# Covering a strand and a helix of a tautomerase

The surface to be covered is an N-terminal β-strand, the helix beside it and some nearby loops on a 4-oxalocrotonate tautomerase family protein from Betaproteobacteria. An 85-residue minibinder lays its first helix against the target's helix and pairs its first strand with the target's strand. Nothing here rests on binding measurements; every structure and effect is predicted.

Target: MPIVKVEMLAGRDAETKQRIATEITETLARHAGSDPAHVYVMFNDVAHADWAVGGRFFTPPPPPVLAD

Starting binder: SNLTLAERIEKYRRIAELVMPEFFEILRRHGILPPARLELDFVPPSPIYRQRARGVYDENDNFIGVEVLSEEVFPRPAGAADDDQ

In silico complex, binder last:
Amino acid sequence: MPIVKVEMLAGRDAETKQRIATEITETLARHAGSDPAHVYVMFNDVAHADWAVGGRFFTPPPPPVLAD
Amino acid sequence: SNLTLAERIEKYRRIAELVMPEFFEILRRHGILPPARLELDFVPPSPIYRQRARGVYDENDNFIGVEVLSEEVFPRPAGAADDDQ
């Protein structure tokens, strides 16, 4: 039973996470012969203000500009 | 399975070598770039094999490789010390 944990900066929506989880599951099915029903994919979103590298935090992207 | 413990760990390591690059390419295609990290566990049957890795990217955010950060087996093999600093 493979378990994949993705640690990443926050901001991705549920649809994107679903696509990633599906593609990861299919990759394990192809290469490891894993049963897709028993591949676990977990996301650990980390806020930009909580993740520093070299003593500097990441800058969140600006909010999207709303269109009409 | 008739695999020994050592043979199972080596099988999992080889699978990790095959899938980790593809996982980071999946992340890149969906806009997920550094500092993203992956942890891959093979849980059943015990013991657990765990690999932690990060993607390596060039200055243009092209994926160029995988850096393995750690490999762990749980429970630890008999006689292993648990006093790392």

Swaps are always in the binder. Each mutant is built on, and compared with, the incumbent, the best design so far.

## Gly65→Ala

Does the Gly65→Ala mutant bind less well than the starting design?

Result: No, it is predicted to bind better, and becomes the incumbent. Neither residue at this third-strand position keeps contact with the target. Alanine may steady the binder's fold by restricting a flexible backbone.

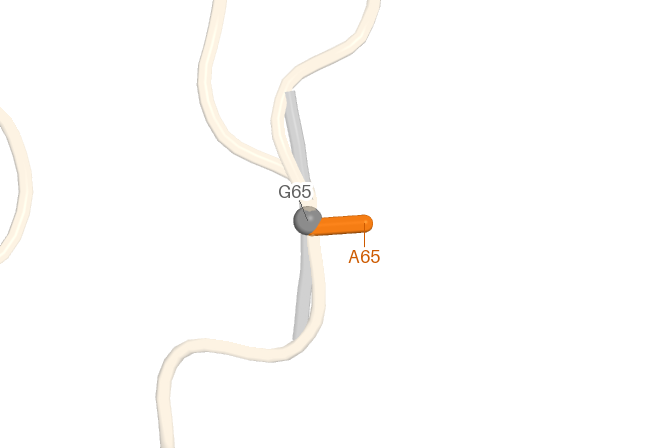
Gly65→Ala, with no target residue near enough to draw; close-ups show old side chains in gray, new ones in orange and target residues in blue. Dashes in these pictures mark polar contacts in a single prediction; some don't hold up in repeat predictions, and the text doesn't count them.

## Arg37→Leu

Is Arg37→Leu harmful or helpful to the complex?

Result: Harmful, by prediction. This first-strand position keeps its backbone hydrogen bond to target Glu7, while binder Ile32 gains target Ile20 and binder His30 loses target Thr16. A positive side chain may suit the acidic Glu7 better than a hydrocarbon does.

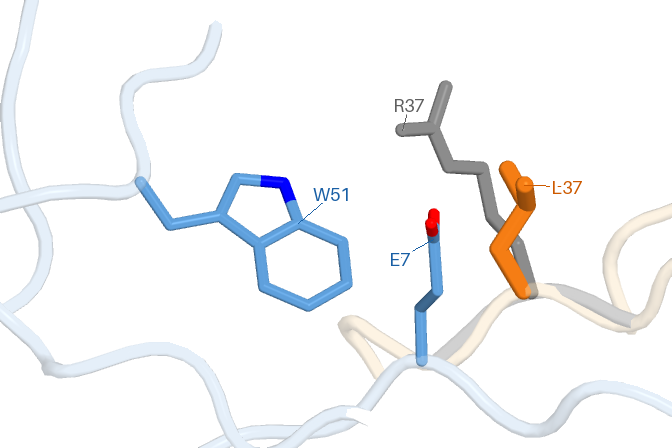
Arg37→Leu with target Glu7 and Trp51.

## Ile26→Leu/Leu38→Asp/Glu39→Asp/Asp84→Lys

What happens to binding with Ile26→Leu/Leu38→Asp/Glu39→Asp/Asp84→Lys?

Result: Predicted binding deteriorates sharply, and no reliable pose emerges. In the incumbent, helical Ile26 rests on target Ile20, Glu23 and Ile24, strand residues Leu38 and Glu39 meet target Val6 and Lys5, and Asp84 in the tail has no lasting contact. Putting a charge against Val6 is a plausible culprit, though no swap is isolated.

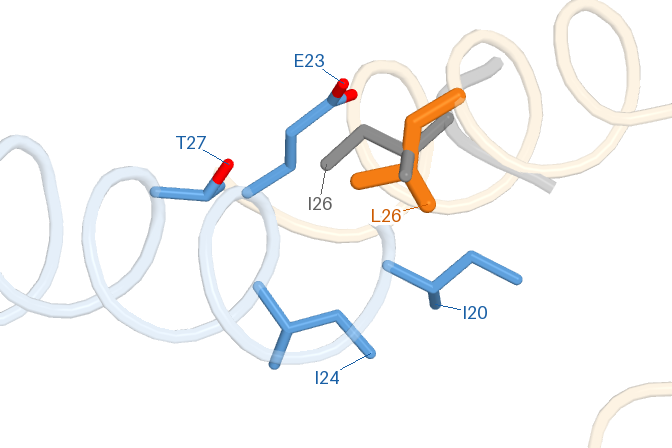
Ile26→Leu with target Ile20, Glu23, Ile24 and Thr27.

## Asp41→His

How does Asp41→His affect recognition of the target?

Result: Predicted recognition looks essentially the same, so the incumbent stays. Both residues hydrogen-bond to target Ile3 through the strand backbone, which probably explains the tolerance.

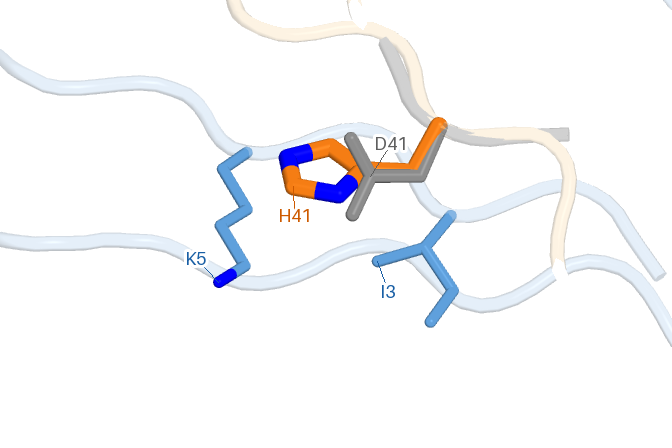
Asp41→His with target Ile3 and Lys5.

## Phe23→Leu/Ile26→Val/His30→Phe/Asp83→Glu

What is the expected effect of Phe23→Leu/Ile26→Val/His30→Phe/Asp83→Glu on binding?

Result: Essentially none is expected, and the swaps are dropped. In the binder's helix, the smaller Leu23 loses target Val4, and Val26 loses target Ile20 and Ile24. Phe30 gives up target Thr16 and lies against target Glu23 instead of hydrogen-bonding to it. Tail position 83 stays free. The thinner packing does not explain the level outcome.

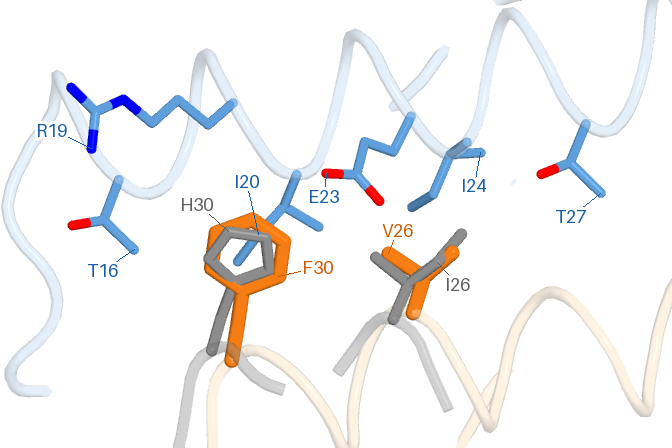
His30→Phe and Ile26→Val with target Thr16, Arg19, Ile20, Glu23, Ile24 and Thr27.

## Leu40→Val

Say we build in Leu40→Val: gain, loss or no real change?

Result: No real change is predicted, and leucine stays. Leu40, in the first strand, only grazes target Pro2, Ile3 and Val4. Valine settles on Val4 and binder Phe42 reaches target Leu28, but the added packing brings no evident advantage.

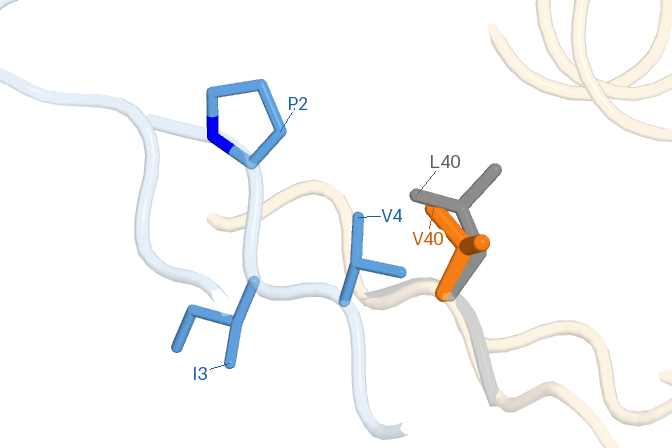
Leu40→Val with target Pro2, Ile3 and Val4.

## Ile32→Thr/Pro35→Thr/Arg37→Lys/Asp83→Glu

Does the Ile32→Thr/Pro35→Thr/Arg37→Lys/Asp83→Glu mutant bind less well than the incumbent?

Result: Yes, less well in the prediction. In the loop after the binder's helix, Thr32 keeps target Met8 but loses Arg12, and Thr35 keeps target Trp51 and Phe58 but loses Leu9. Binder Leu33 picks up Leu9 and Phe58, Lys37 preserves the strand pairing, and position 83 remains free. Polar threonines may suit this largely hydrophobic patch poorly.

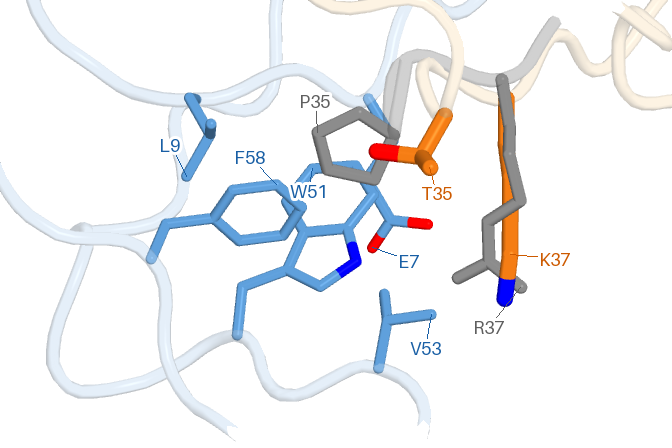
Pro35→Thr and Arg37→Lys with target Glu7, Leu9, Trp51, Val53 and Phe58.

## Pro35→Ile

Does Pro35→Ile harm or help the complex?

Result: It is predicted to harm it. Isoleucine touches the same target Leu9, Trp51 and Phe58, and binder His30 even gains a backbone hydrogen bond to target Arg12. Hydrophobicity alone seems insufficient; proline's ring may hold the loop in shape.

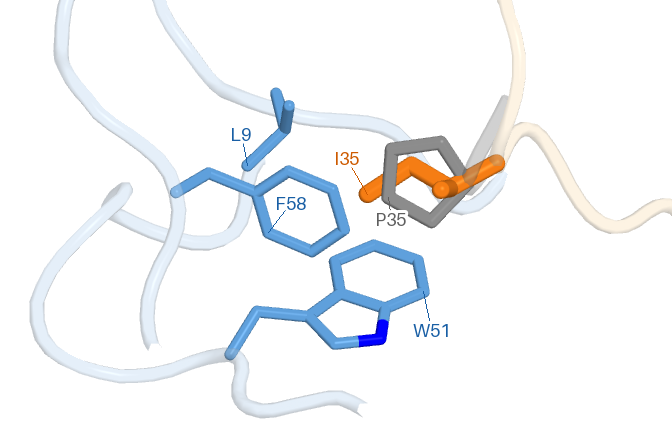
Pro35→Ile with target Leu9, Trp51 and Phe58.

## Arg29→Glu/Pro35→Ser/Leu40→Tyr/Asp41→Ala

What happens when the binder carries Arg29→Glu/Pro35→Ser/Leu40→Tyr/Asp41→Ala?

Result: Modelled binding deteriorates. Helical Arg29 forms a salt bridge with target Glu23, whereas Glu29 brings like charges together. Ser35 loses target Leu9, Tyr40 only brushes the target, and Ala41 keeps the backbone bond to target Ile3. Repulsion and the missing proline could both contribute.

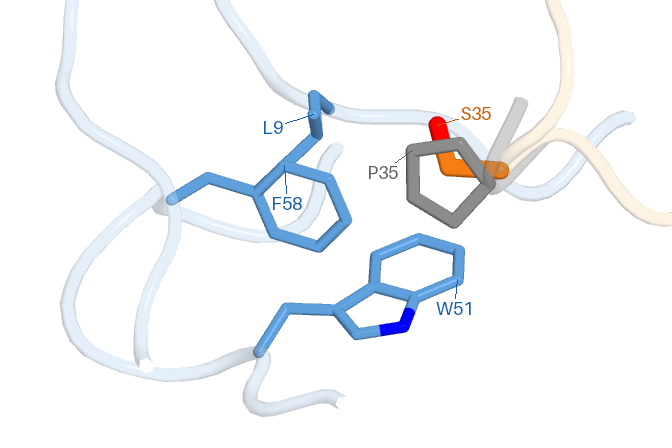
Pro35→Ser with target Leu9, Trp51 and Phe58.

## Arg37→Asn

How does Arg37→Asn bear on recognition?

Result: Predicted recognition suffers. Asparagine keeps the backbone pairing with target Glu7 and adds a hydrogen bond to it, while binder His30 loses target Thr16. As with leucine, a shorter, neutral residue seems a poor substitute for arginine.

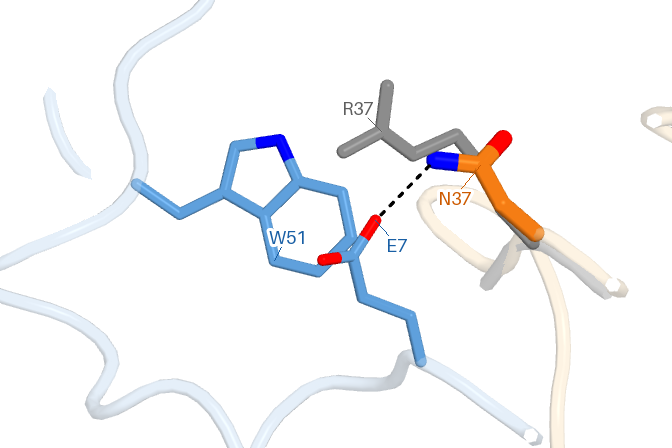
Arg37→Asn with target Glu7 and Trp51.

## Leu38→Phe/Leu40→Lys/Asp41→Asn/Asp84→Glu

What should Leu38→Phe/Leu40→Lys/Asp41→Asn/Asp84→Glu do to binding?

Result: It is expected to diminish binding greatly. Position 38 loses target Val6, position 40 loses its light touch, and the backbone bonds from binder positions 41 and 43 to target Ile3 and Met1 disappear. Tail position 84 stays free. Bulk at 38 or charge at 40 may disrupt the strand pairing.

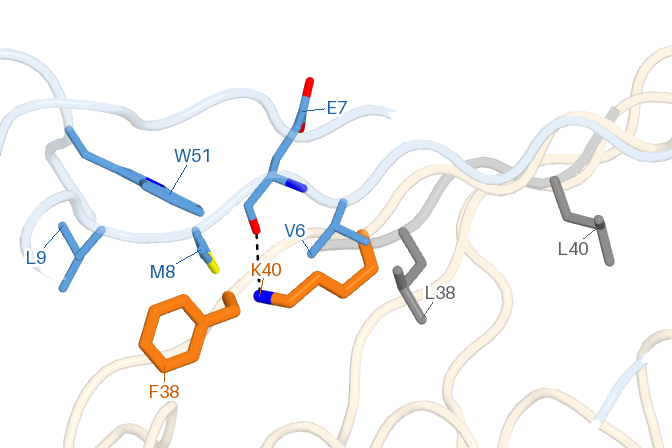
Leu38→Phe and Leu40→Lys, the old binder laid onto the new pose, with target Val6, Glu7, Met8, Leu9 and Trp51.

## Glu22→Ser/Pro35→Gly/Glu39→Asp/Asp83→Gly

Suppose we introduce Glu22→Ser/Pro35→Gly/Glu39→Asp/Asp83→Gly: gain, loss or neither?

Result: A predicted loss. Helical Glu22 lies on target Thr27, salt-bridges to target Arg30 and hydrogen-bonds to target His31; serine merely skims Thr27. Gly35 retains only a faint touch on target Trp51. Asp39 still pairs with target Lys5 and now leans on it, and Gly83 is free. Losing proline is again a suspect, though not isolated here.

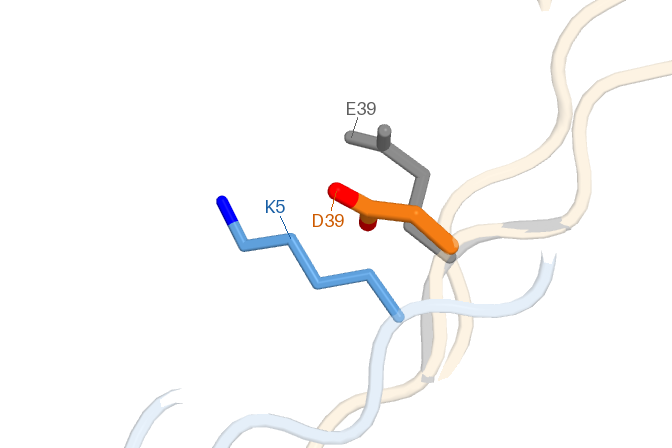
Glu39→Asp with target Lys5.

## Asp84→Thr

Does the Asp84→Thr mutant bind less well than the incumbent?

Result: Yes, it is predicted to bind less well. Neither tail residue holds on to the target. Binder Ile32 gains target Ile20 and binder His30 loses target Thr16, but these shifts offer no clear explanation.

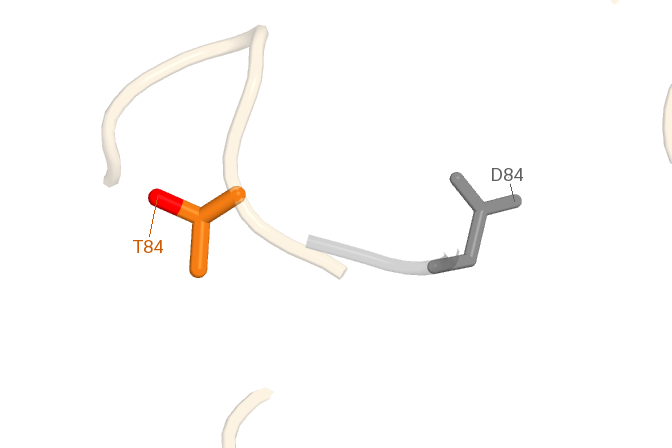
Asp84→Thr, the old binder laid onto the new pose, with no target residue near enough to draw.

## Glu59→Ala

Is Glu59→Ala harmful or helpful?

Result: Helpful, by prediction, and it joins Ala65 in the incumbent. This loop position has no stable target contact before or after. Binder His30 gains a backbone hydrogen bond to target Arg12, but so it does with Pro35→Ile, and the cause remains uncertain.

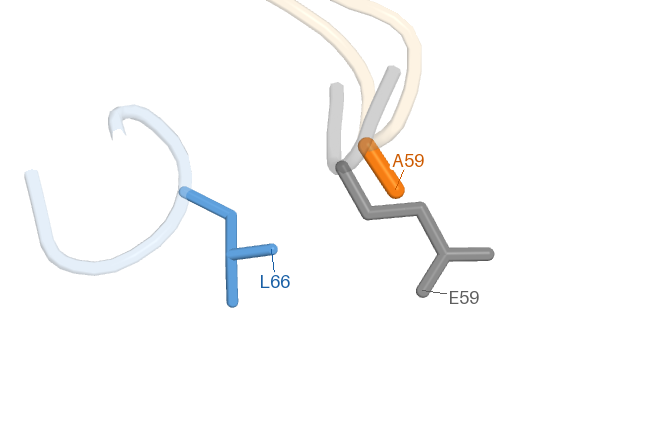
Glu59→Ala with target Leu66.

## Leu18→Glu/Phe23→Tyr/Ile32→Arg/Asp41→Asn

What becomes of binding with Leu18→Glu/Phe23→Tyr/Ile32→Arg/Asp41→Asn?

Result: Predicted binding deteriorates steeply. Helical Glu18 keeps its contact with target His31 and adds a hydrogen bond. Tyr23 hydrogen-bonds to the backbone of target Ile24 but loses target Leu28. Arg32 abandons target Met8 and Arg12, binder Pro35 loses target Leu9, and Asn41 adds a bond to target Ile3. The new hydrogen bonds apparently cannot repay the lost packing.

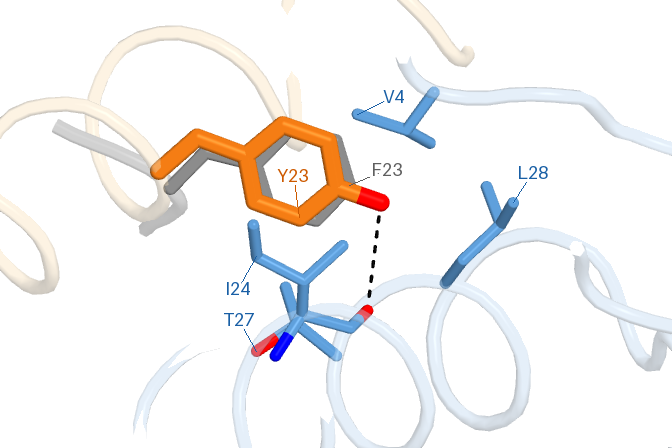
Phe23→Tyr with target Val4, Ile24, Thr27 and Leu28.

## Glu22→Lys/Glu39→Gln/Pro44→Gly/Phe63→Leu

How does Glu22→Lys/Glu39→Gln/Pro44→Gly/Phe63→Leu affect recognition?

Result: Predicted recognition improves, and all four swaps enter the incumbent. Lys22 still rests on target Thr27 and His31, without the salt bridge to target Arg30 or the hydrogen bond to His31. Gln39 keeps its backbone pairing with target Lys5, and loop positions 44 and 63 have no persistent contact. The salt bridge appears dispensable, but the contacts do not explain the gain, and no single swap can take the credit.

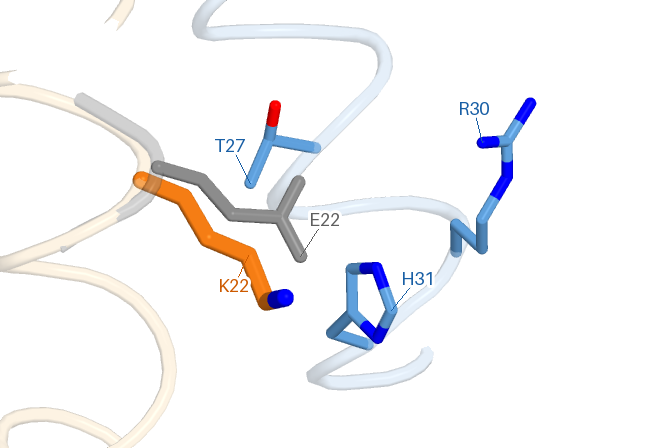
Glu22→Lys with target Thr27, Arg30 and His31.

## Asp83→Phe

What effect on binding is expected from Asp83→Phe?

Result: Essentially none is expected, so aspartate stays. The incumbent's tail now touches target Met1 through Asp83, and phenylalanine does likewise, suggesting an undemanding contact.

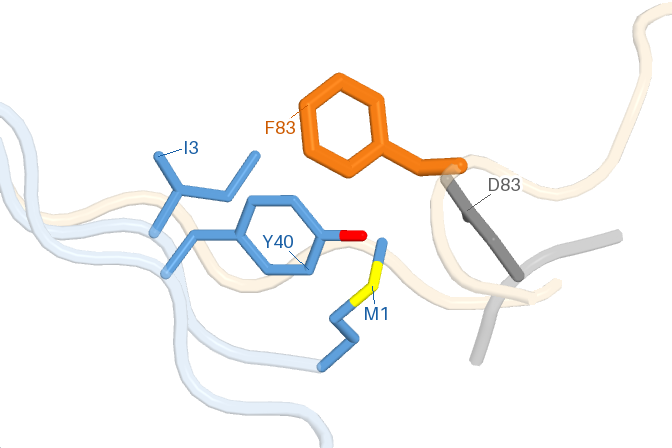
Asp83→Phe, the old binder laid onto the new pose, with target Met1, Ile3 and Tyr40.

## Val19→Ala/Arg29→Trp/Ile32→Tyr/Asp83→Glu

Say we make Val19→Ala/Arg29→Trp/Ile32→Tyr/Asp83→Glu: gain, loss or no real change?

Result: A loss is predicted. Unlike valine, helical Ala19 scarcely reaches target Thr27 and Leu28. Trp29 forfeits the salt bridge to target Glu23, Tyr32 loses target Met8 and only grazes Arg12, and Glu83 leaves target Met1. Every swap sheds contact, so any could contribute.

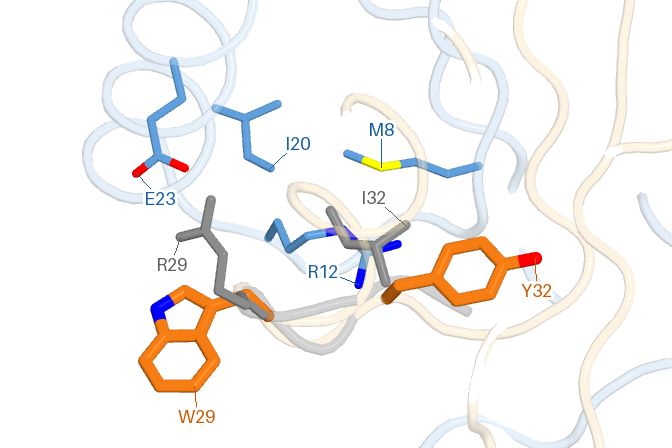
Ile32→Tyr and Arg29→Trp with target Met8, Arg12, Ile20 and Glu23.

## What the target wants

The best design carries Glu22→Lys/Glu39→Gln/Pro44→Gly/Glu59→Ala/Phe63→Leu/Gly65→Ala. It is predicted to bind far better than the starting design, with a confidently modelled interface.

Final binder: SNLTLAERIEKYRRIAELVMPKFFEILRRHGILPPARLQLDFVGPSPIYRQRARGVYDANDNLIAVEVLSEEVFPRPAGAADDDQ

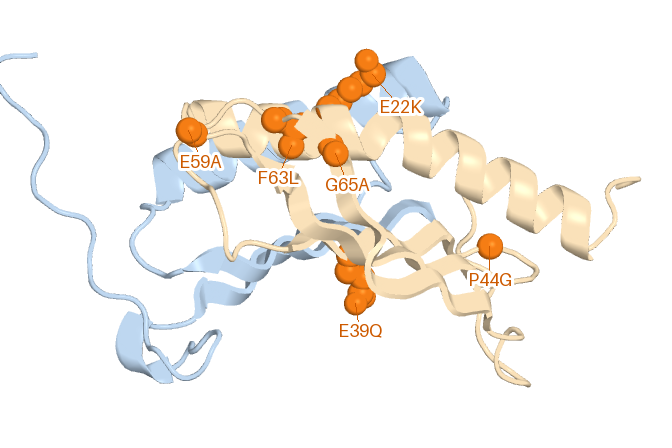
The final complex, with the target pale blue, the binder pale orange and side chains that differ from the start as orange spheres.

The predictions favor an intact strand pairing, from binder positions 37, 39, 41 and 43 to target Glu7, Lys5, Ile3 and Met1. Side chains can vary at 39 and 41. Position 37 prefers arginine, which salt-bridges to Glu7 in the final model, and Leu38 fits against target Val6.

Along the binder's helix, the favored design presents hydrophobic Val19, Phe23, Ile26 and Leu27, with Arg29 and His30 meeting target Glu23; some trimming at 23 and 26 is tolerated. In the loop, it keeps Ile32 on target Met8 and Arg12, and Pro35 on target Leu9, Trp51 and Phe58. Positions without steady contact matter too, as Ala59 and Ala65 show.

The predictions argue against replacing Pro35 or Arg37, and against threonine at 84. Less certainly, because these swaps come only in groups, they disfavor charge or extra bulk at 38, an acid at 29, and polar or aromatic residues at 32.